Biochemist: A lysine on a target strand sits at this site, just past a loop of valines and prolines. The target is an HxlR-type helix-turn-helix protein from Bacillales: MNPQLCRVDDALQILVGKWKPIILLHLLEEDTLRFSELKRLIPGITQKMLTNQLRDLEEEDIIERVVYPVVPPKVEYSITEYGRTLHPILDAMHAWGTNHLQRKEAKHK

The binder is a nanobody, numbered sequentially along its chain, and starts as: QVQLVESGGGLVQVGGSLRLSCVVSGSISILLDLGWYRQAPGKRREMVADIDEDLDTRYAGSVKGRFTISRDNAKKTSYLQMNNVKPEDTGVYYCRLRGRGVYWGQGTQVTVSS

Predicted complex (target, then binder):
């Protein structure tokens, strides 16, 4: 891989946010969620921050936002087929992070 | 396996009433939303009514005041009471469950005749 042509930073721009990996993992597990359900599943996230994170992911076609024309309106969020391609990447990051933490804990014993 | 089975469809005269039922069966313990959708020939499937786990309901404007959605959690069943039906209510009615995944029934035909 030529480092000057590496697109890893473009992938990181999508995944490096305090909340985006966690949002995507919940959508991968639950399939379809409402805004209030996502907020409840992610302790510490504010309504403004969740709104911004979801907008960013929608703009990149990683998630889909569906508005149903009923009264009151119903809005659902789902991961797209394109977004599901991030699943192996998130799994690898989790596995590496788990191993790294265990290594750190072994050093402090 | 999770299955949704609709019943109660059929022929009904304009201004009449019909009650649809949807029974959820299989290995599912979480039932969040139970909804009804319909599709007329040549049109997209549209939401008709929805009821969540808190019993809050939502209706399409075209059916509000005429249709009533309800649920019986002990029986894992949703009901759509259709009153004062109109020709534009004709279509295939699908039950939808949201709860650790999204599930659909096979549909039941409703035909409104004069």
């Amino acid at each position: 891989m030529n480092p000057q042509l590496c697109r890893v930073d473009d992938a990181l721009q999508i995944l490096v946010g305090k909340w985006k990996p966690i949002i995507l993992l919940h959508l991968l597990e639950e399939d379809t969620l409402r805004f209030s359900e996502l907020k409840r599943l992610i302790p510490g996230i504010t309504q403004k921050m969740l709104t911004n994170q979801l907008r960013d992911l929608e703009e990149e076609d990683i998630i889909e936002r569906v508005v149903y024309p009923v009264v009151p309106p119903k809005v659902e969020y789902s991961i797209t087929e394109y977004g599901r391609t991030l699943h192996p990447i998130l799994d690898a990051m989790h596995a590496w992070g788990t191993n790294h933490l265990q290594r750190k804990e072994a050093k402090h014993k | 396996q999770v299955q949704l089975v609709e019943s109660g469809g059929g022929l009904v005269q304009v201004g009449g009433s019909l009650r649809l039922s949807c029974v959820v069966s299989g290995s599912i313990s979480i039932l969040l939303d139970l909804g009804w959708y319909r599709q007329a020939p040549g049109k997209r499937r549209e939401m008709v009514a929805d009821i969540d786990e808190d019993l809050d309901t939502r209706y399409a404007g075209s059916v509000k005041g005429r249709f009533t959605i309800s649920r019986d959690n002990a029986k894992k069943t949703s009901y759509l009471q259709m009153n004062n039906v109109k020709p534009e209510d004709t279509g295939v009615y699908y039950c939808r469950l949201r709860g650790r995944g999204v599930y659909w029934g096979q549909g039941t035909q409703v035909t409104v005749s004069s």

Structural biologist: That lysine is target K74. Every structure and outcome here is a computed prediction, with no measurement behind it. Each trial mutates the best binder so far, the template, and is compared with it.

Biochemist: What about D50Y+Y59M, in CDR2?

Structural biologist: D50 lies against target K74 in a salt bridge, and Y59 shares a backbone hydrogen bond with target V71. The pair ranks far lower. No reliable pose emerges. Losing the acid beside K74 is a plausible cause, but neither mutation is isolated.

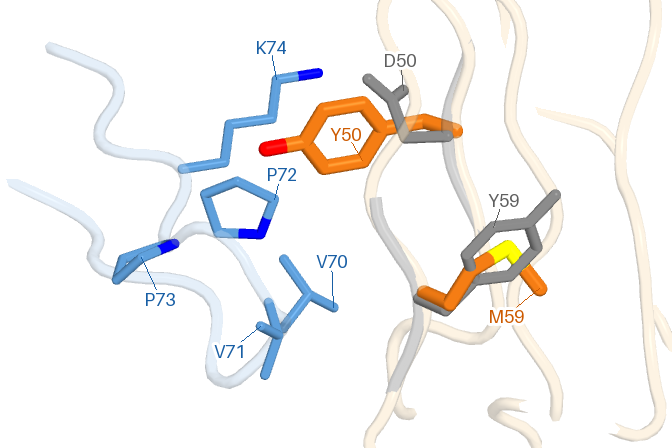
D50Y+Y59M laid onto the template's pose near target V71 and K74, with old side chains gray, new ones orange and target residues blue. In every panel, a dashed line is a polar contact in that particular model; only those that persist from model to model count as bonds in the text.

Biochemist: And Y59L alone?

Structural biologist: This replaces the tyrosine whose backbone pairs with target V71, and is predicted to be neutral. Leucine keeps that bond, which presumably needs no particular side chain. The template stays.

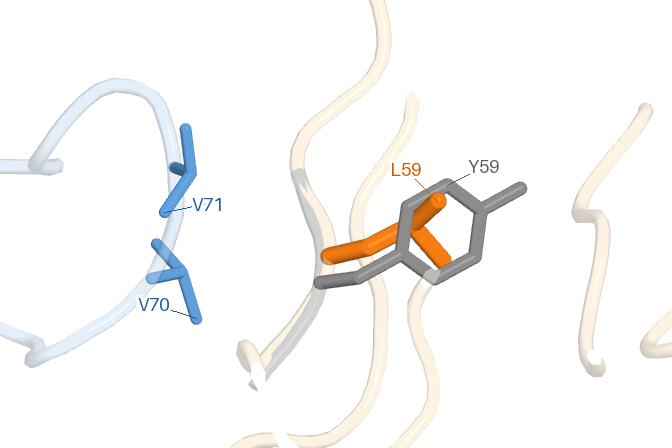
Y59L beside target V70 and V71.

Biochemist: What does R58I do next door?

Structural biologist: R58 lies along target V70, V71, P72 and K74 and hydrogen-bonds to the backbone of P72 and P73, though it is near the like-charged R34. The mutation is expected to hurt. Isoleucine reaches only V70 and K74, so it probably covers too little of the loop.

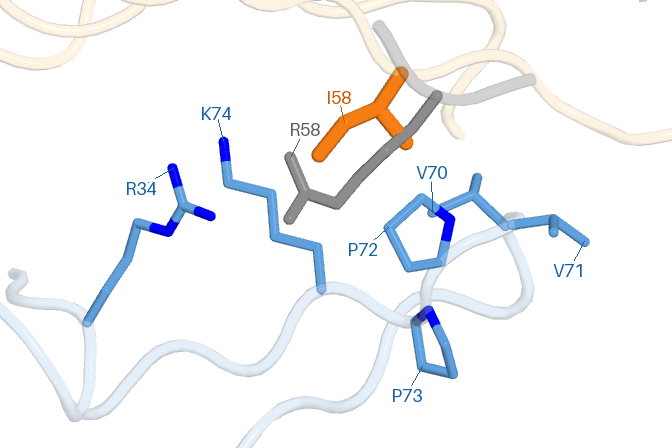
R58I with target R34 and the stretch from V70 to K74.

Biochemist: How about L32I+Y59S+R100Y?

Structural biologist: L32 in CDR1 grazes target E37, Y59 has its backbone bond to V71, and R100 in CDR3 brushes target E29 and E30. Together they are predicted to impair binding severely. The binder cannot be placed with confidence, and those old contacts don't explain why.

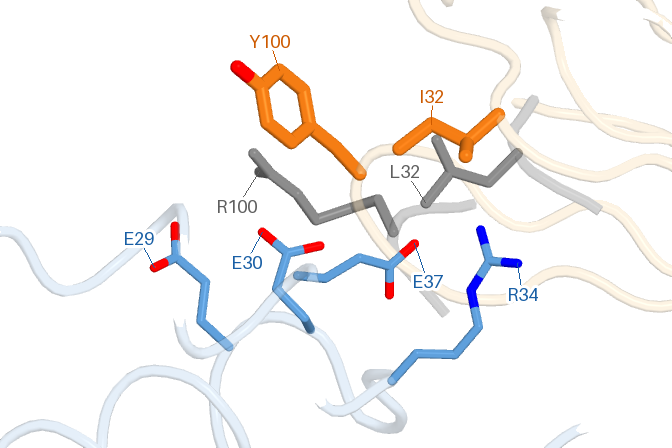
R100Y and L32I near target E29, E30, R34 and E37.

Biochemist: What happens with R96K, in CDR3?

Structural biologist: R96 forms a salt bridge with target E76, close to the positive K74. Lysine ranks lower, and the pose becomes uncertain. Since the charge is preserved, arginine's reach or its broad hydrogen-bonding tip may matter.

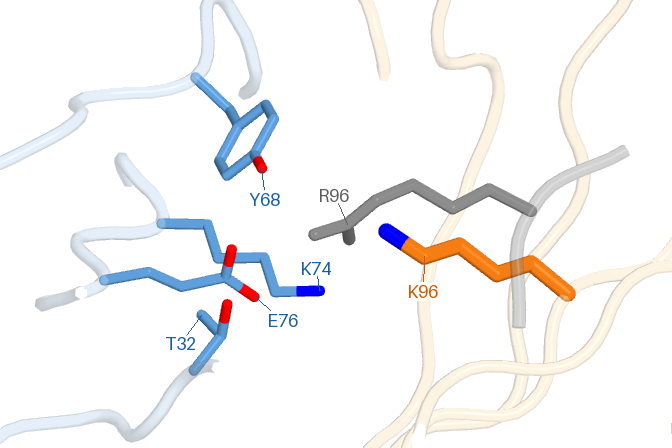
R96K among target T32, Y68, K74 and E76.

Biochemist: And D52Y, in CDR2?

Structural biologist: D52 pairs with target R34 through a salt bridge. Tyrosine is predicted to be strongly deleterious. It yields no dependable pose, perhaps because a bulky neutral ring replaces the arginine's charge partner.

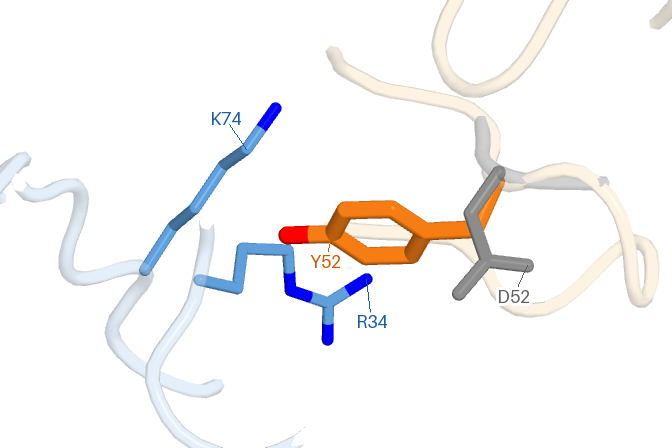
D52Y laid onto the template's pose beside target R34 and K74.

Biochemist: What about R96L?

Structural biologist: This again changes the arginine that bridges to target E76, and it ranks far lower. No convincing pose remains. Leucine cannot pair with glutamate at all, which may be why it fares worse than lysine.

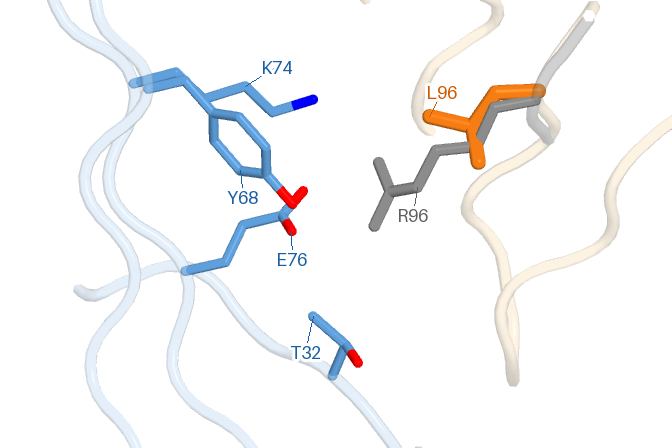
R96L laid onto the template's pose near target Y68, K74 and E76.

Biochemist: And Y59R?

Structural biologist: The tyrosine's contact is its backbone bond to target V71, and arginine leaves the ranking about the same. The bond persists, again suggesting a tolerant position. The starting design remains the template.

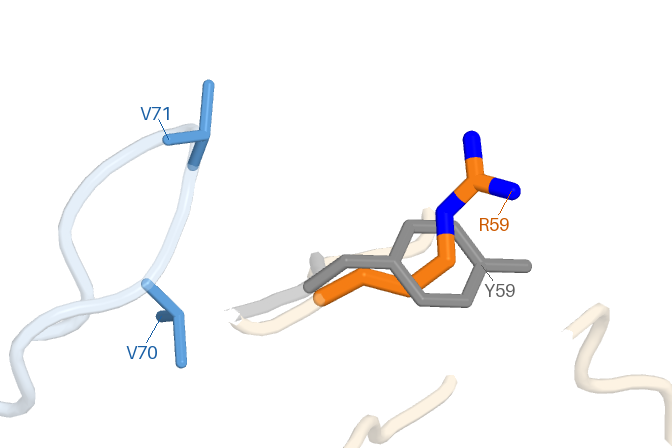
Y59R beside target V70 and V71.

Biochemist: How does L32K fare?

Structural biologist: L32 only skims target E37. Lysine is predicted to improve binding and enters the template. It forms a salt bridge with target E30, while binder D33 gains one with target R34. A long, positive side chain likely suits this acidic patch.

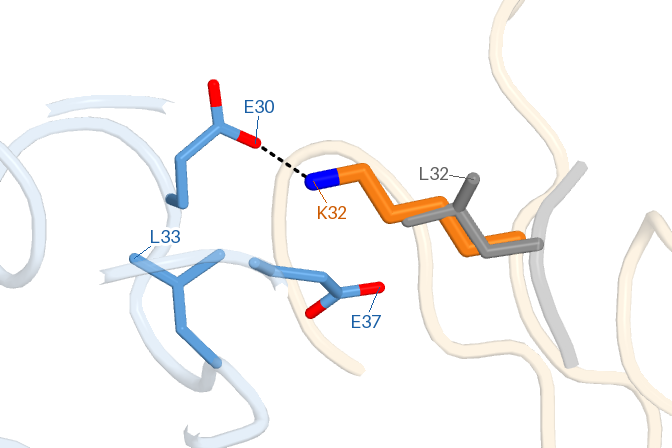
L32K near target E30, L33 and E37.

Biochemist: What about D50N+V102I?

Structural biologist: D50 is a salt-bridge partner of target K74, and V102 in CDR3 lightly touches target D31 and T32. The combination is expected to hurt badly, and the pose is unresolved. Asparagine keeps aspartate's size without its charge, making charge loss a suspect, though V102I could contribute.

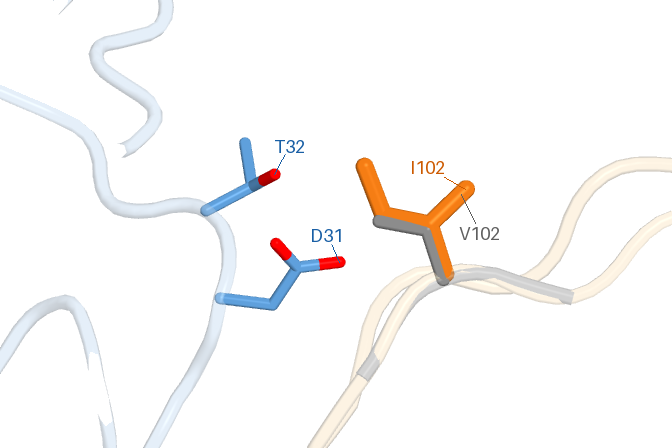
V102I laid onto the template's pose by target D31 and T32.

Biochemist: And R58W+Y59F?

Structural biologist: R58 runs along the target's V70 to K74 stretch, near R34, and Y59 bonds to the V71 backbone. This pair ranks higher and is carried forward. W58 rests against target R34, V70, P72 and K74, and F59 keeps the backbone bond. Binder D33 loses its R34 bridge, while D50 lies less snugly against K74 and nearer the like-charged E76. Tryptophan probably supplies broad coverage without repelling R34, but its share isn't isolated.

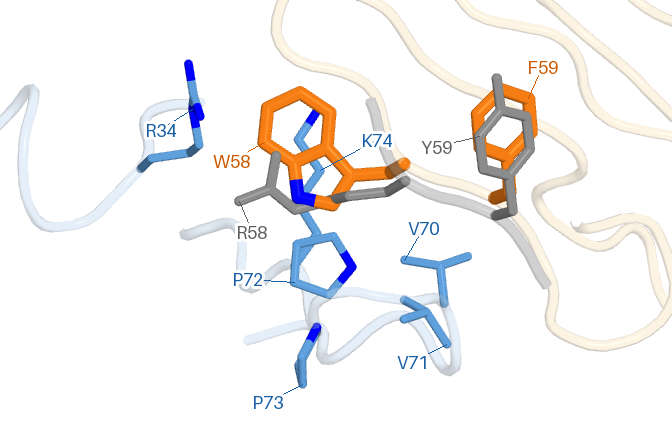
R58W+Y59F with target R34 and V70 through K74.

Biochemist: What of R96L+G99A+G101T, all in CDR3?

Structural biologist: R96 bridges to target E76, G99 grazes target E30, and G101 shares a backbone hydrogen bond with E30. The set is predicted to weaken binding greatly. L96 has no stable contact, A99 still grazes E30, and T101 merely brushes target D31. Binder R98 also loses its E76 bridge, and framework Y37 leaves target Y68. R96L may be enough to explain this, given its earlier result alone.

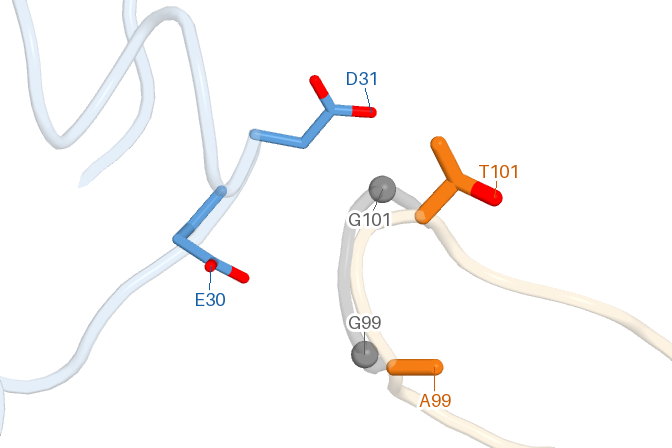
G101T and G99A beside target E30 and D31.

Biochemist: And D56N+R100I+G101K?

Structural biologist: D56 in CDR2 has no lasting target contact. In this template R100 lies against target E29 and bridges to E29 and E30, while G101 bonds to the E30 backbone. The trio is predicted to be beneficial and becomes the template. N56 remains out of contact, I100 leans on E30 and pairs backbones with target D31, and K101 lies against D31. Binder V102 gains a backbone hydrogen bond to D31, and K32 a bridge to target E37. A closer fit along the loop may outweigh the lost bridges, though no single mutation can be credited.

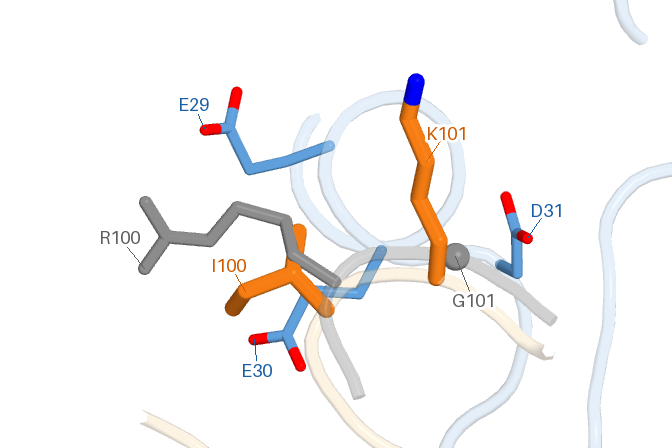
R100I and G101K along target E29, E30 and D31.

Biochemist: How does R96I do on this template?

Structural biologist: R96 still pairs with target E76, near K74. Isoleucine ranks far lower. It makes no consistent contact, binder Y37 loses target Y68, and R98 loses its hydrogen bond to target T32. The arginine seems to steady the surrounding interface too.

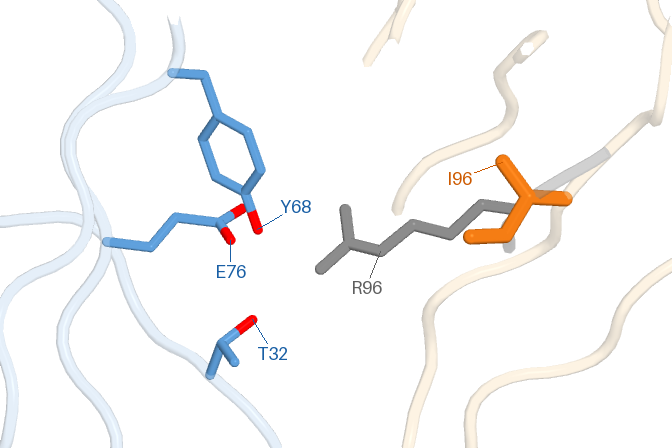
R96I near target T32, Y68 and E76.

Biochemist: And G99Y?

Structural biologist: G99 has only a glancing contact with target E30. Tyrosine is predicted to impair binding. It finds no steady partner, and binder I100 and V102 stop resting on target E30 and D31. Glycine may permit a CDR3 shape that the larger residue disturbs.

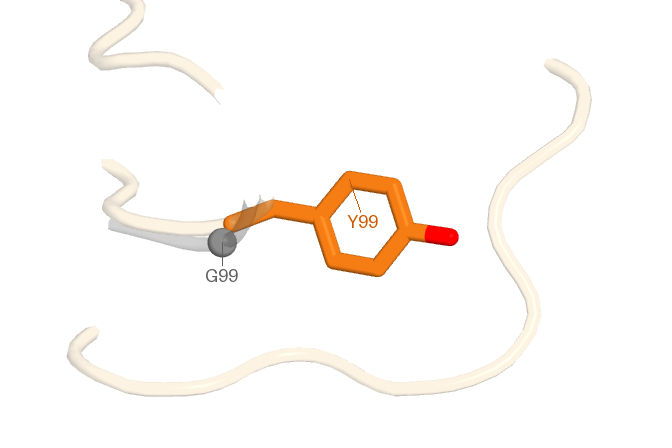
G99Y, with no target residue close enough to be drawn.

Biochemist: What about D33S+R98I?

Structural biologist: D33 in CDR1 bridges to target K74, near E76. R98 lies on target T32, hydrogen-bonds to its backbone and bridges to E37, despite the nearby R34 and K74. The pair is expected to hurt greatly. S33 scarcely reaches K74, I98 only rests on T32, and binder K32 loses its E37 bridge, while K101 and V102 lose contacts with target D31. Removing charge partners is the likely cost, though the blame can't be divided.

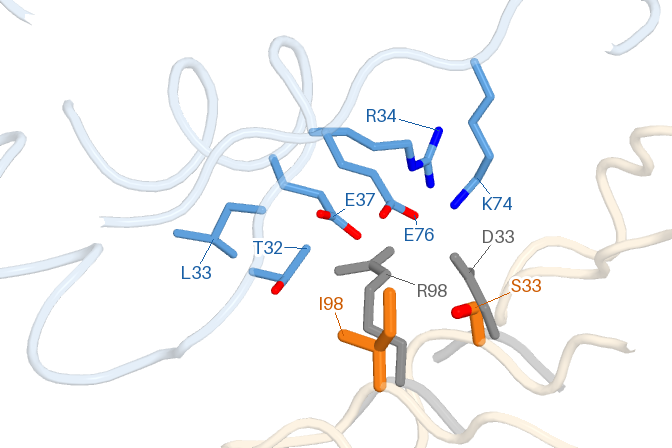
R98I and D33S among target T32, R34, E37, K74 and E76.

Biochemist: Which design is best overall?

Structural biologist: The one carrying L32K+D56N+R58W+Y59F+R100I+G101K. It ranks far higher than the start, with a confidently predicted interface: QVQLVESGGGLVQVGGSLRLSCVVSGSISILKDLGWYRQAPGKRREMVADIDEDLNTWFAGSVKGRFTISRDNAKKTSYLQMNNVKPEDTGVYYCRLRGIKVYWGQGTQVTVSS

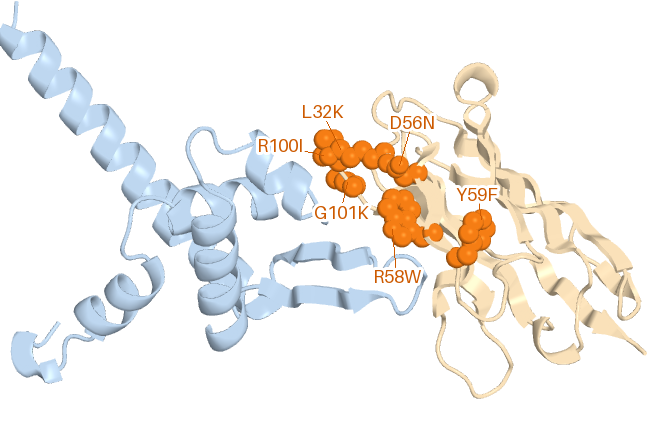
The final complex, target pale blue and binder pale orange, with side chains that differ from the start as orange spheres.

Biochemist: So what does this target want from a binder?

Structural biologist: The predictions favor matching its mixed charges: arginine at binder 96 for target E76, aspartate at 52 for R34, and lysine at 32 for E30 and E37. They also favor keeping D33 and D50 for target K74, and R98 for T32 and E37, though that evidence comes from combined mutations.

Along the target's valine-proline loop, they favor a large side chain at binder 58, tryptophan in the best design, with framework Y37 and M47 against target Y68. Position 59 contributes its backbone and accepts varied side chains. Binder 100 to 102 lie along target E30 and D31, apparently helped by glycine at 99.

What they disfavor is shortening 58, putting a bulky ring at 52 or 99, stripping the charges that pair with the target, and replacing R96, even with lysine.